Interviewer: The target is thioredoxin from Rubinisphaera brasiliensis: MAVKHANDSTFSQAVLQSNVPVLVDFHADWCPPCRMMDSTVNEIADELGPNADVVKVNVDDAQETAASYGIRSIPTFAVVHNGQVQTQLTGVVPKDQLLTELQRFTTM

The starting antibody Fv, numbered sequentially along each chain, is: VH: QVQLQQPGAEVVKPGASVRLSCKASGYIFANYAMNWVKQRPGQGLEWIGNIYPALDDVNHNEKFKSKATLTADTSSSTAYMQLSSLTSDDSAVYYCARMDYYEEARTYWGQGTTLTVSS VL: DVQMTQSPASLSVSVGETVTITCRASENIKKALAWYQQKQGKSPQLLVYAASRLAAGVPSRFSGSGSGTQYSLKINSLQSEDFGSYYCQHYYKVPYTFGSGTKLEIK

Computed backbone of the complex, before any changes:
């Protein structure tokens, strides 16, 4: 699956109303460790295919969303399932850790 | 609370090597880059490089690539910088720093290690 | 490598004055720019990140601005505790170079 993008107006449809677990990547253009994680989140999206979604949220374009989830540093990764945040992980997080958290909610 | 602890001073002879340490506490060490910064007496700041311990990913300022070797030990939450083939130009204060930019951003700096290269 | 040109190298000013320090980058750094204050004998302290966002605990008399290649730090109504050295640093791409610094001296 291709990595999706959301802002304040599309977040609910892309993340909260998703029928699969969603890995949300909160980031910004001025954040080097955020860009460093791009290949990791692309790989996760490819490996899980239709079983999960990966959605990037640029905090400069989604200020209300970032505030409502208490995003105080970036990158921050959130696992959302059935509209509820299950886990938040901050910093440069290893791929296998992100996969492990996301796969708790996949139907594989 | 985040703390970065460095030894206060090191005195070494020209031609030798030294390994400077930076012990971190108060956060998940592996998830954040550790940066190293050089400052000669009365001079500005120079970024040496950083390491992302979870990925074992090292980035250098090319000027320092042959001088500085950056490593990290996640089990002890300690970052290391080895400086080789020391000369008087290497006499400086060396800081370790966690430089994360976020909504309530702050950076965390060690107090610096003063390295003196003296015969 | 992105080169940072910081000016002025030094300023001597009175308490209550307003100062502006500038950094020019050799290419667009997309607001990946920080400003640091360093008191003599101390570690640097973050003032501004992302070009214009104040770091935690920084007084509102400090402000950052700019985009592309041109960036500024402004200090309104200078206080006696503001003396020291100021550095910009970009973090757009490796190496994350600092500007040469500005020494701010209080008359």
């Amino acid at each position: 699956m291709a990595v999706k993008h959301a802002n304040d107006s599309t977040f609910s449809q892309a993340v909260l109303q998703s029928n699969v677990p969603v890995l949300v990547d909160f980031h910004a253009d001025w954040c080097p460790p955020c860009r460093m994680m791009d290949s990791t989140v692309n790989e996760i999206a490819d490996e899980l295919g239709p079983n999960a979604d990966v959605v990037k949220v640029n905090v400069d374009d989604a200020q209300e969303t970032a505030a409502s989830y208490g995003i105080r540093s970036i990158p921050t990764f959130a696992v959302v399932h059935n509209g509820q945040v299950q886990t938040q992980l901050t910093g440069v997080v290893p791929k296998d850790q992100l996969l492990t958290e996301l796969q708790r909610f996949t139907t594989m | 609370q985040v703390q970065l602890q460095q030894p206060g001073a090191e005195v070494v002879k020209p031609g030798a090597s030294v390994r400077l340490s930076c012990k971190a506490s108060g956060y998940i060490f592996a998830n954040y880059a550790m940066n190293w910064v050089k400052q000669r007496p009365g001079q500005g700041l120079e970024w040496i490089g950083n390491i992302y311990p979870a990925l074992d990913d090292v980035n250098h300022n090319e000027k320092f690539k042959s001088k500085a070797t950056l490593t990290a030990d996640t089990s002890s939450s300690t970052a290391y910088m080895q400086l080789s083939s020391l000369t008087s130009d290497d006499s400086a204060v060396y800081y370790c720093a966690r430089m994360d930019y976020y909504e309530e951003a702050r950076t965390y700096w060690g107090q610096g290690t003063t390295l003196t290269v003296s015969s | 490598d992105v080169q940072m040109t910081q000016s002025p190298a030094s300023l001597s000013v009175s308490v209550g004055e307003t100062v502006t320090i500038t950094c020019r980058a050799s290419e667009n750094i997309k607001k990946a720019l920080a400003w640091y204050q360093q008191k003599q004998g101390k570690s640097p302290q973050l003032l501004v990140y992302a070009a214009s966002r104040l770091a935690a605990g920084v007084p509102s008399r400090f402000s950052g601005s700019g985009s592309g290649t041109q960036y500024s730090l402004k200090i309104n109504s200078l206080q006696s505790e503001d003396f020291g050295s100021y550095y910009c640093q970009h973090y757009y791409k490796v190496p994350y170079t600092f500007g040469s610094g500005t020494k701010l001296e209080i008359k």

Designer: Every structure and change in binding here is a computational prediction, unconfirmed by measurement.

Interviewer: Would a variant with VH D57Y and VL K31F bind less well than the parent sequence?

Designer: Yes, it is predicted to bind less well. VH D57 rests against target M36, and VL K31 only grazes target W30. The variant cannot be placed reliably, so either new ring could be responsible.

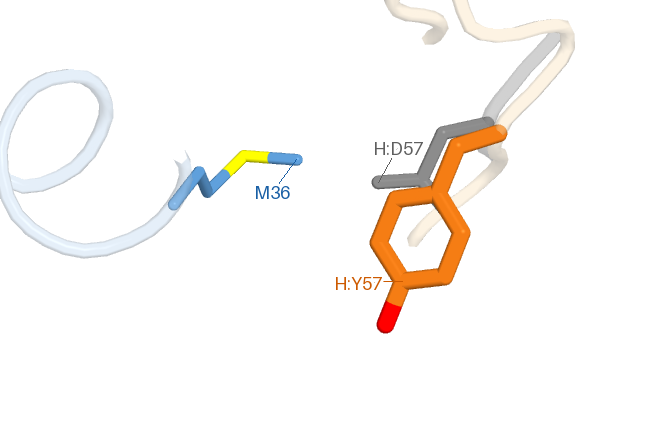
VH D57Y beside target M36, with the old side chain gray, the new one orange and target residues blue. The close-ups each come from a single predicted structure, whose polar contacts are dashed; the text counts only contacts that most of the models share.

Interviewer: What do VH A54W and VH Y102T do to binding strength?

Designer: Predicted strength decreases. VH A54 sits against target P94, and VH Y102 lies along target R72 and S73. One edit adds bulk and the other removes a ring, but with the new placement uncertain, I cannot separate their effects.

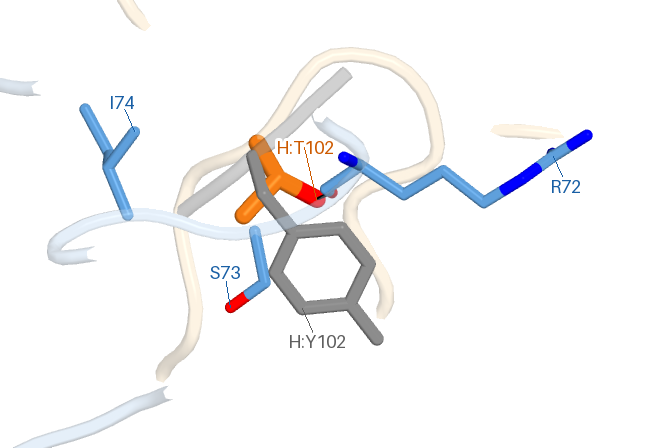
VH Y102T with target R72, S73 and I74.

Interviewer: True or false: with VL Y92I and Y96I, the antibody no longer binds as well.

Designer: True, predicted binding is far weaker. In CDR-L3, Y92 hydrogen-bonds through its backbone to target R35, and Y96 touches target P32. No dependable pose emerges. Branched isoleucines may support this loop poorly, though neither edit is assessed alone.

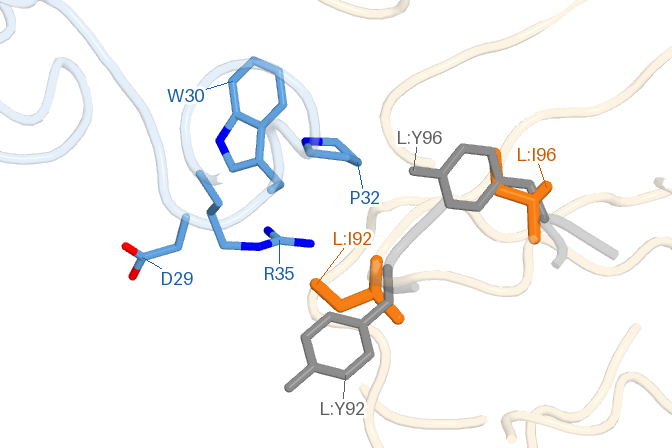
VL Y92I and Y96I with target D29, W30, P32 and R35.

Interviewer: Would VH N31L weaken binding?

Designer: Yes, greatly, in the prediction. This CDR-H1 asparagine hydrogen-bonds to the backbone of target T90 and pairs backbone to backbone with target V92. Leucine is similar in size but has no amide for the T90 bond, which may be why its complex is unresolved.

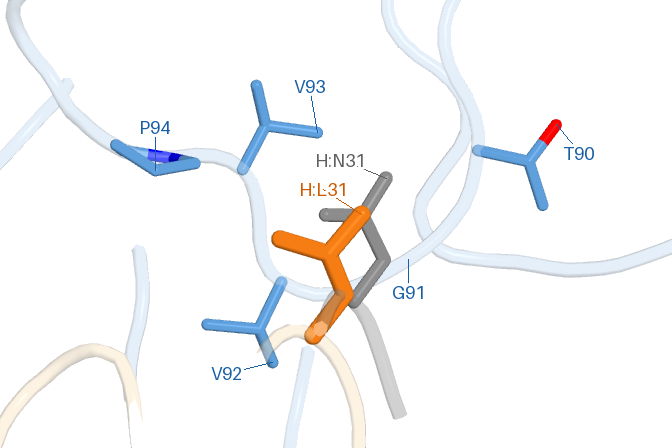
VH N31L beside target T90 through P94.

Interviewer: What is the impact of VL A32Y?

Designer: Predicted binding is about unchanged, so the edit is not kept. The alanine touches target W30. Tyrosine retains that contact, reaches target D29 and R35, and hydrogen-bonds to R35 and the D29 backbone. There is apparently room for a ring, but extra contacts need not bring a gain.

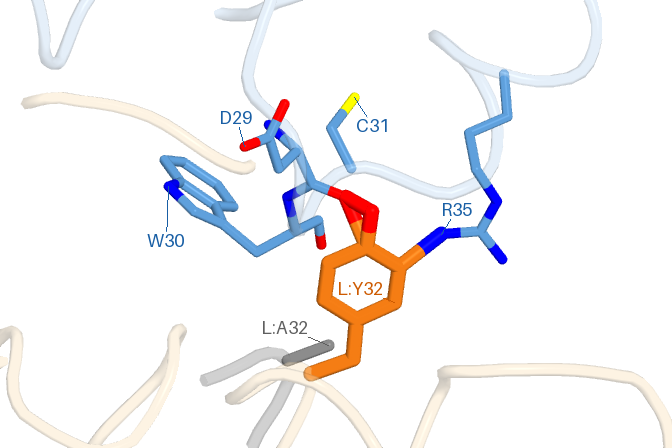
VL A32Y with target D29, W30, C31 and R35.

Interviewer: True or false: VH Y102D falls short of the parent sequence.

Designer: True, by a wide predicted margin. The CDR-H3 tyrosine lies against target R72 and S73, while the aspartate variant has no trustworthy pose. A negative charge near arginine looks attractive, but the ring's broad surface probably matters more.

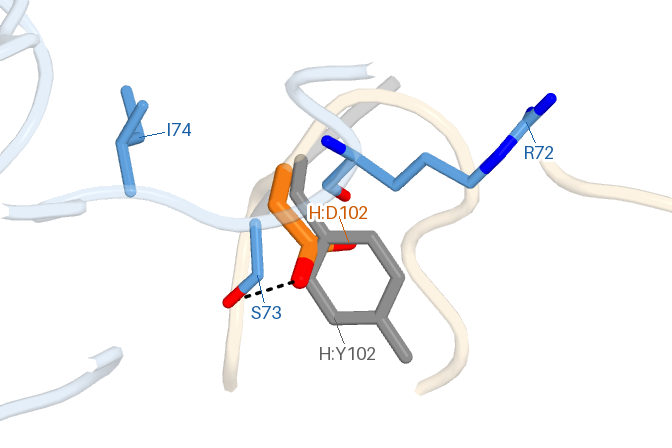
VH Y102D with target R72, S73 and I74.

Interviewer: Would VH E104Q bind less well?

Designer: No, it is expected to bind about as well, and the parent sequence stays. The glutamate forms a salt bridge with target R72, which neutral glutamine merely brushes. That bridge seems to contribute little in this setting.

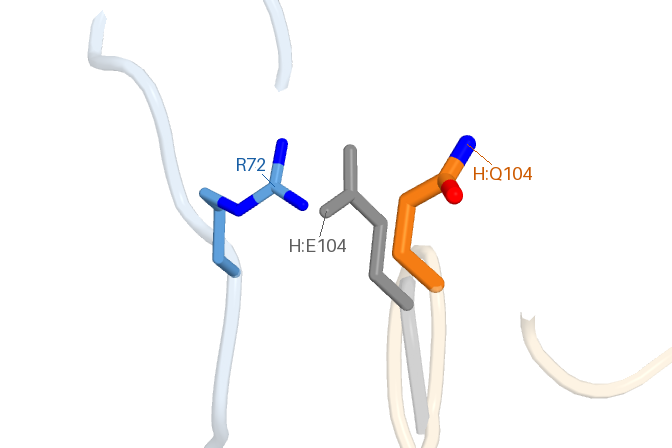
VH E104Q beside target R72.

Interviewer: How does VH M99A affect binding strength?

Designer: Predicted strength increases greatly, and this becomes the parent sequence. Neither side chain makes steady contact with the target. However, nearby VH Y101 now settles against target P32 and P33 and forms a backbone hydrogen bond with target I74. I infer that removing bulk lets CDR-H3 seat itself better.

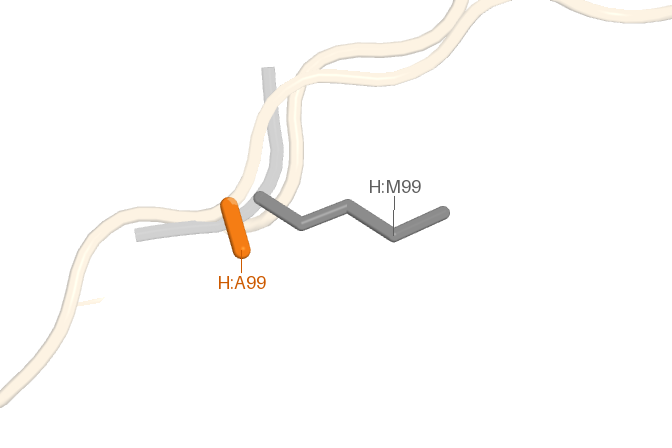
VH M99A, with no target residue close enough to be drawn.

Interviewer: True or false: VH N31G costs binding.

Designer: True, the computed loss is large. Glycine keeps the backbone bond with target V92 but loses the packing there and the bond to target T90. Farther away, VH D100 loses a hydrogen bond to target S73, and VH Y102 leaves target I74. Taken with leucine, this suggests the asparagine's amide is an anchor.

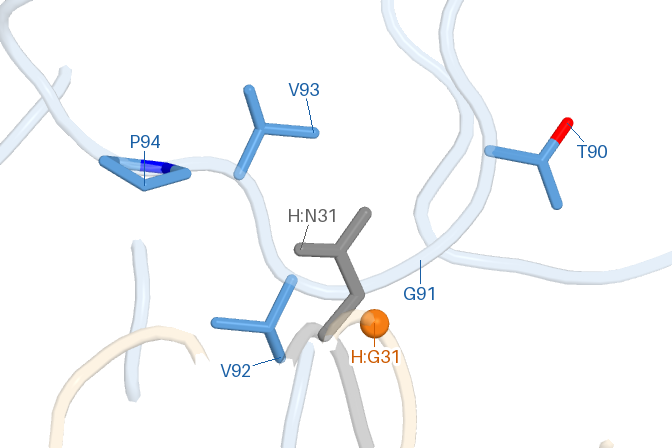
VH N31G beside target T90 through P94.

Interviewer: Would VH E103K with VL A32I bind less well?

Designer: No, predicted binding improves, and both edits join the parent sequence. VH K103 keeps the glutamate's packing and backbone bond with target R72, while VL I32 still meets target W30. VH N31, A54 and Y101 gain contacts with target G91, V92 and C31, respectively. The VH D100 bond to target S73 and the VL Y91 contact with target W30 disappear. Isoleucine may cover the tryptophan better, but neither edit can take the credit alone.

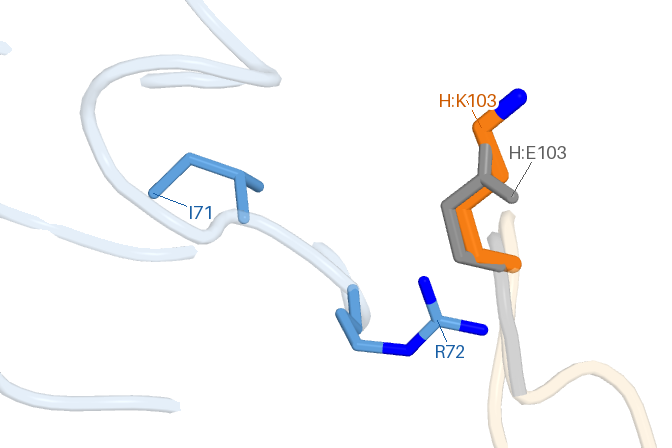
VH E103K with target I71 and R72.

Interviewer: What is the effect of VH Y101V with VH E104Q?

Designer: Modelled binding drops sharply. VH Y101 covers target W30, C31, P32 and P33, whereas valine keeps only W30 and the backbone bond with target I74. VH Q104 gives up the salt bridge, packing and backbone bond with target R72, and VH N31 and A54 slip off target V92. I suspect the missing ring, since E104Q alone is tolerated, though in an earlier parent sequence.

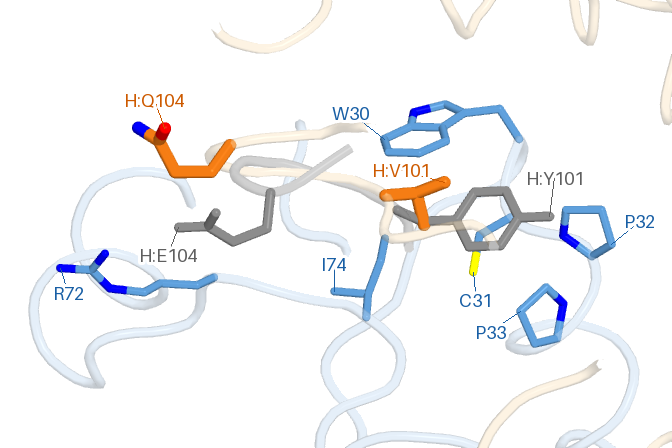
VH Y101V and E104Q with target W30 through P33, R72 and I74.

Interviewer: True or false: with VH D57K, the antibody no longer binds as well.

Designer: False, it is predicted to bind better, and the edit carries forward. Both side chains rest against target M36, and VH N31 loses its contact with target G91, so the contacts do not explain the gain. Lysine's longer hydrocarbon stretch might suit methionine.

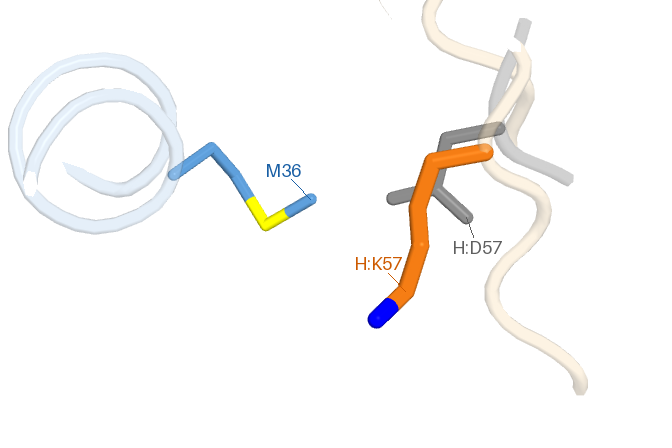
VH D57K beside target M36.

Interviewer: Would VH Y52E with VH Y101R bind less well?

Designer: Yes, far less well by prediction. VH Y52 covers target P33, M36 and V92, and VH Y101 spans target W30 through P33. The variant has no clear binding position. Charges probably suit these largely nonpolar patches poorly, though the pairing hides each edit's share.

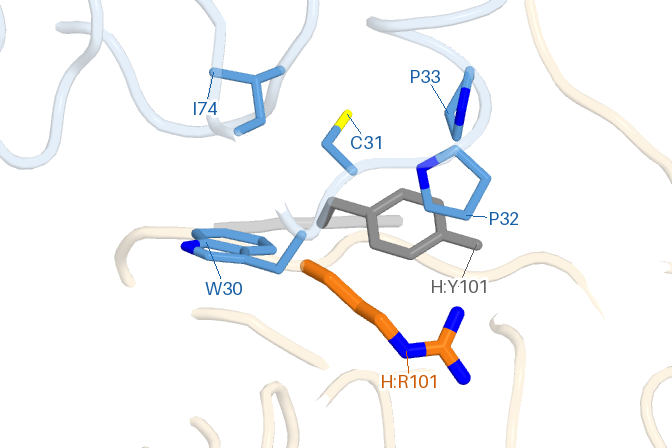
VH Y101R with target W30 through P33 and I74.

Interviewer: What does VL Y49F do?

Designer: Predicted strength is essentially unaffected, so tyrosine stays. This framework position leans on target W30 with either ring, suggesting the hydroxyl is dispensable.

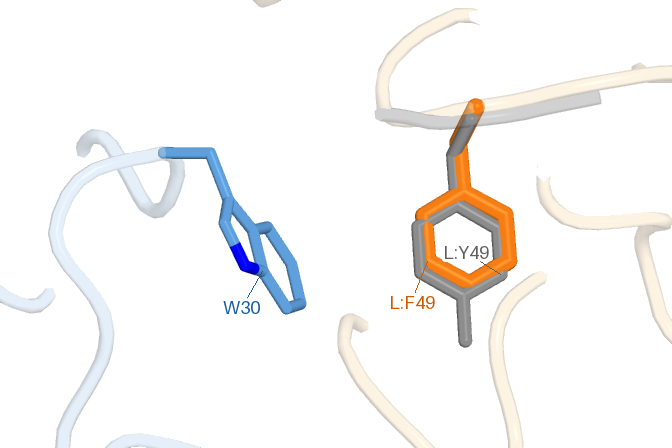
VL Y49F beside target W30.

Interviewer: True or false: VH Y101E binds less well than the parent sequence.

Designer: True, predicted binding falls steeply. Glutamate only skims the target's W30 to P33 patch and loses the backbone bond with target I74. VH E104 also loses its backbone bond with target R72, although VL Y96 gains contact with target P32. This single edit supports what the valine and arginine variants suggest: the patch favors a broad, uncharged ring.

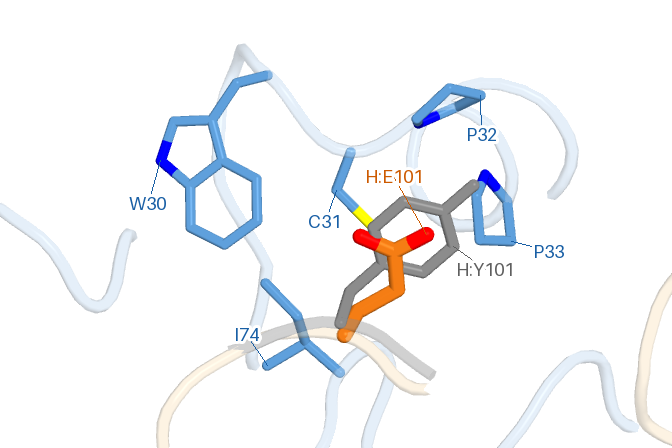
VH Y101E with target W30 through P33 and I74.

Interviewer: Would VH E104W weaken binding?

Designer: Yes, it is predicted to. Tryptophan keeps the packing and backbone bond with target R72 but cannot form the salt bridge. Given the earlier tolerance of glutamine, bulk may be the problem, or the bridge may matter more in this parent sequence.

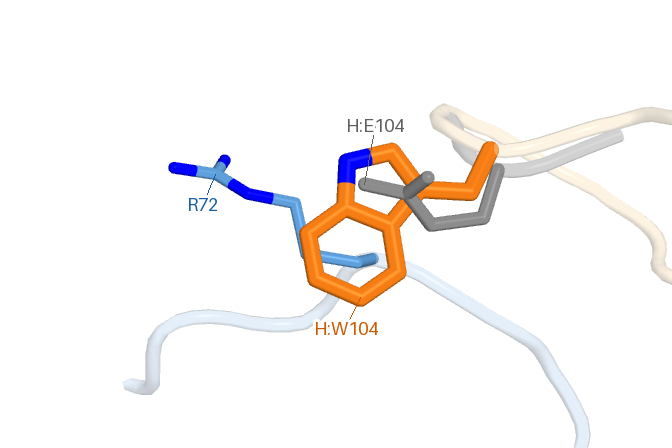
VH E104W beside target R72.

Interviewer: How does VL Y49W change binding strength?

Designer: Computed strength stays about level, and the edit is not adopted. The larger ring still meets target W30. VL A50 loses its contact with that residue, while VH N31 regains target G91. All three aromatic side chains seem to serve similarly here.

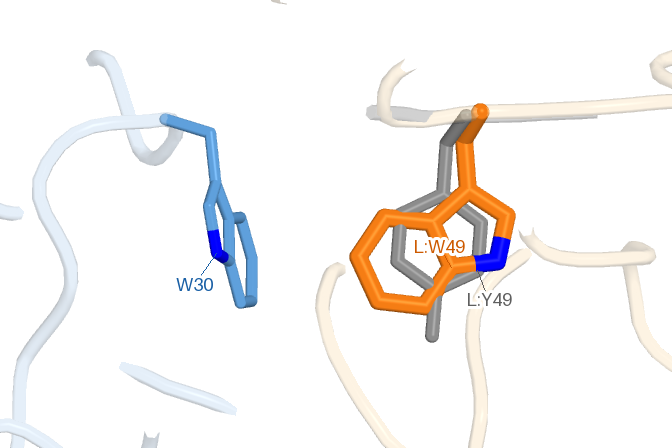
VL Y49W beside target W30.

Interviewer: Which design comes out best overall?

Designer: The one carrying VH D57K, M99A and E103K with VL A32I. It is predicted to bind far better than the start, with a confidently modelled interface. Its sequence is: VH: QVQLQQPGAEVVKPGASVRLSCKASGYIFANYAMNWVKQRPGQGLEWIGNIYPALDKVNHNEKFKSKATLTADTSSSTAYMQLSSLTSDDSAVYYCARADYYKEARTYWGQGTTLTVSS VL: DVQMTQSPASLSVSVGETVTITCRASENIKKILAWYQQKQGKSPQLLVYAASRLAAGVPSRFSGSGSGTQYSLKINSLQSEDFGSYYCQHYYKVPYTFGSGTKLEIK

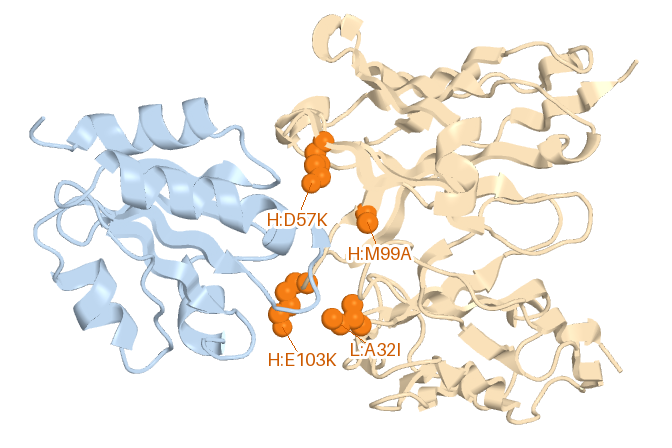
The whole final complex, with the target pale blue, the binder pale orange and the side chains that differ from the start as orange spheres.

Interviewer: What does this target want from a binder?

Designer: The predictions favor aromatic cover over its nonpolar surface, anchored by hydrogen bonds to its backbone. VH Y101 spans target W30 through P33 and bonds with I74, apparently helped by a small residue at VH 99. VH Y102 lies against target W30, V59 and I71 through I74. VH N31 supplies an amide for target T90, while VH Y52, A54 and L55 cover the patch formed by target P33, M36, V92 and P94.

Lysine is favored at VH 57, and lysine at VH 103 together with isoleucine at VL 32. VH K103 and E104 hold target R72, VL R53 pairs with target D60, and VL 49 accepts any of the three rings beside target W30.

The predictions argue against shrinking or charging VH Y101 and Y102, removing the VH N31 amide, putting tryptophan at VH 104, or swapping both VL Y92 and Y96 for isoleucine.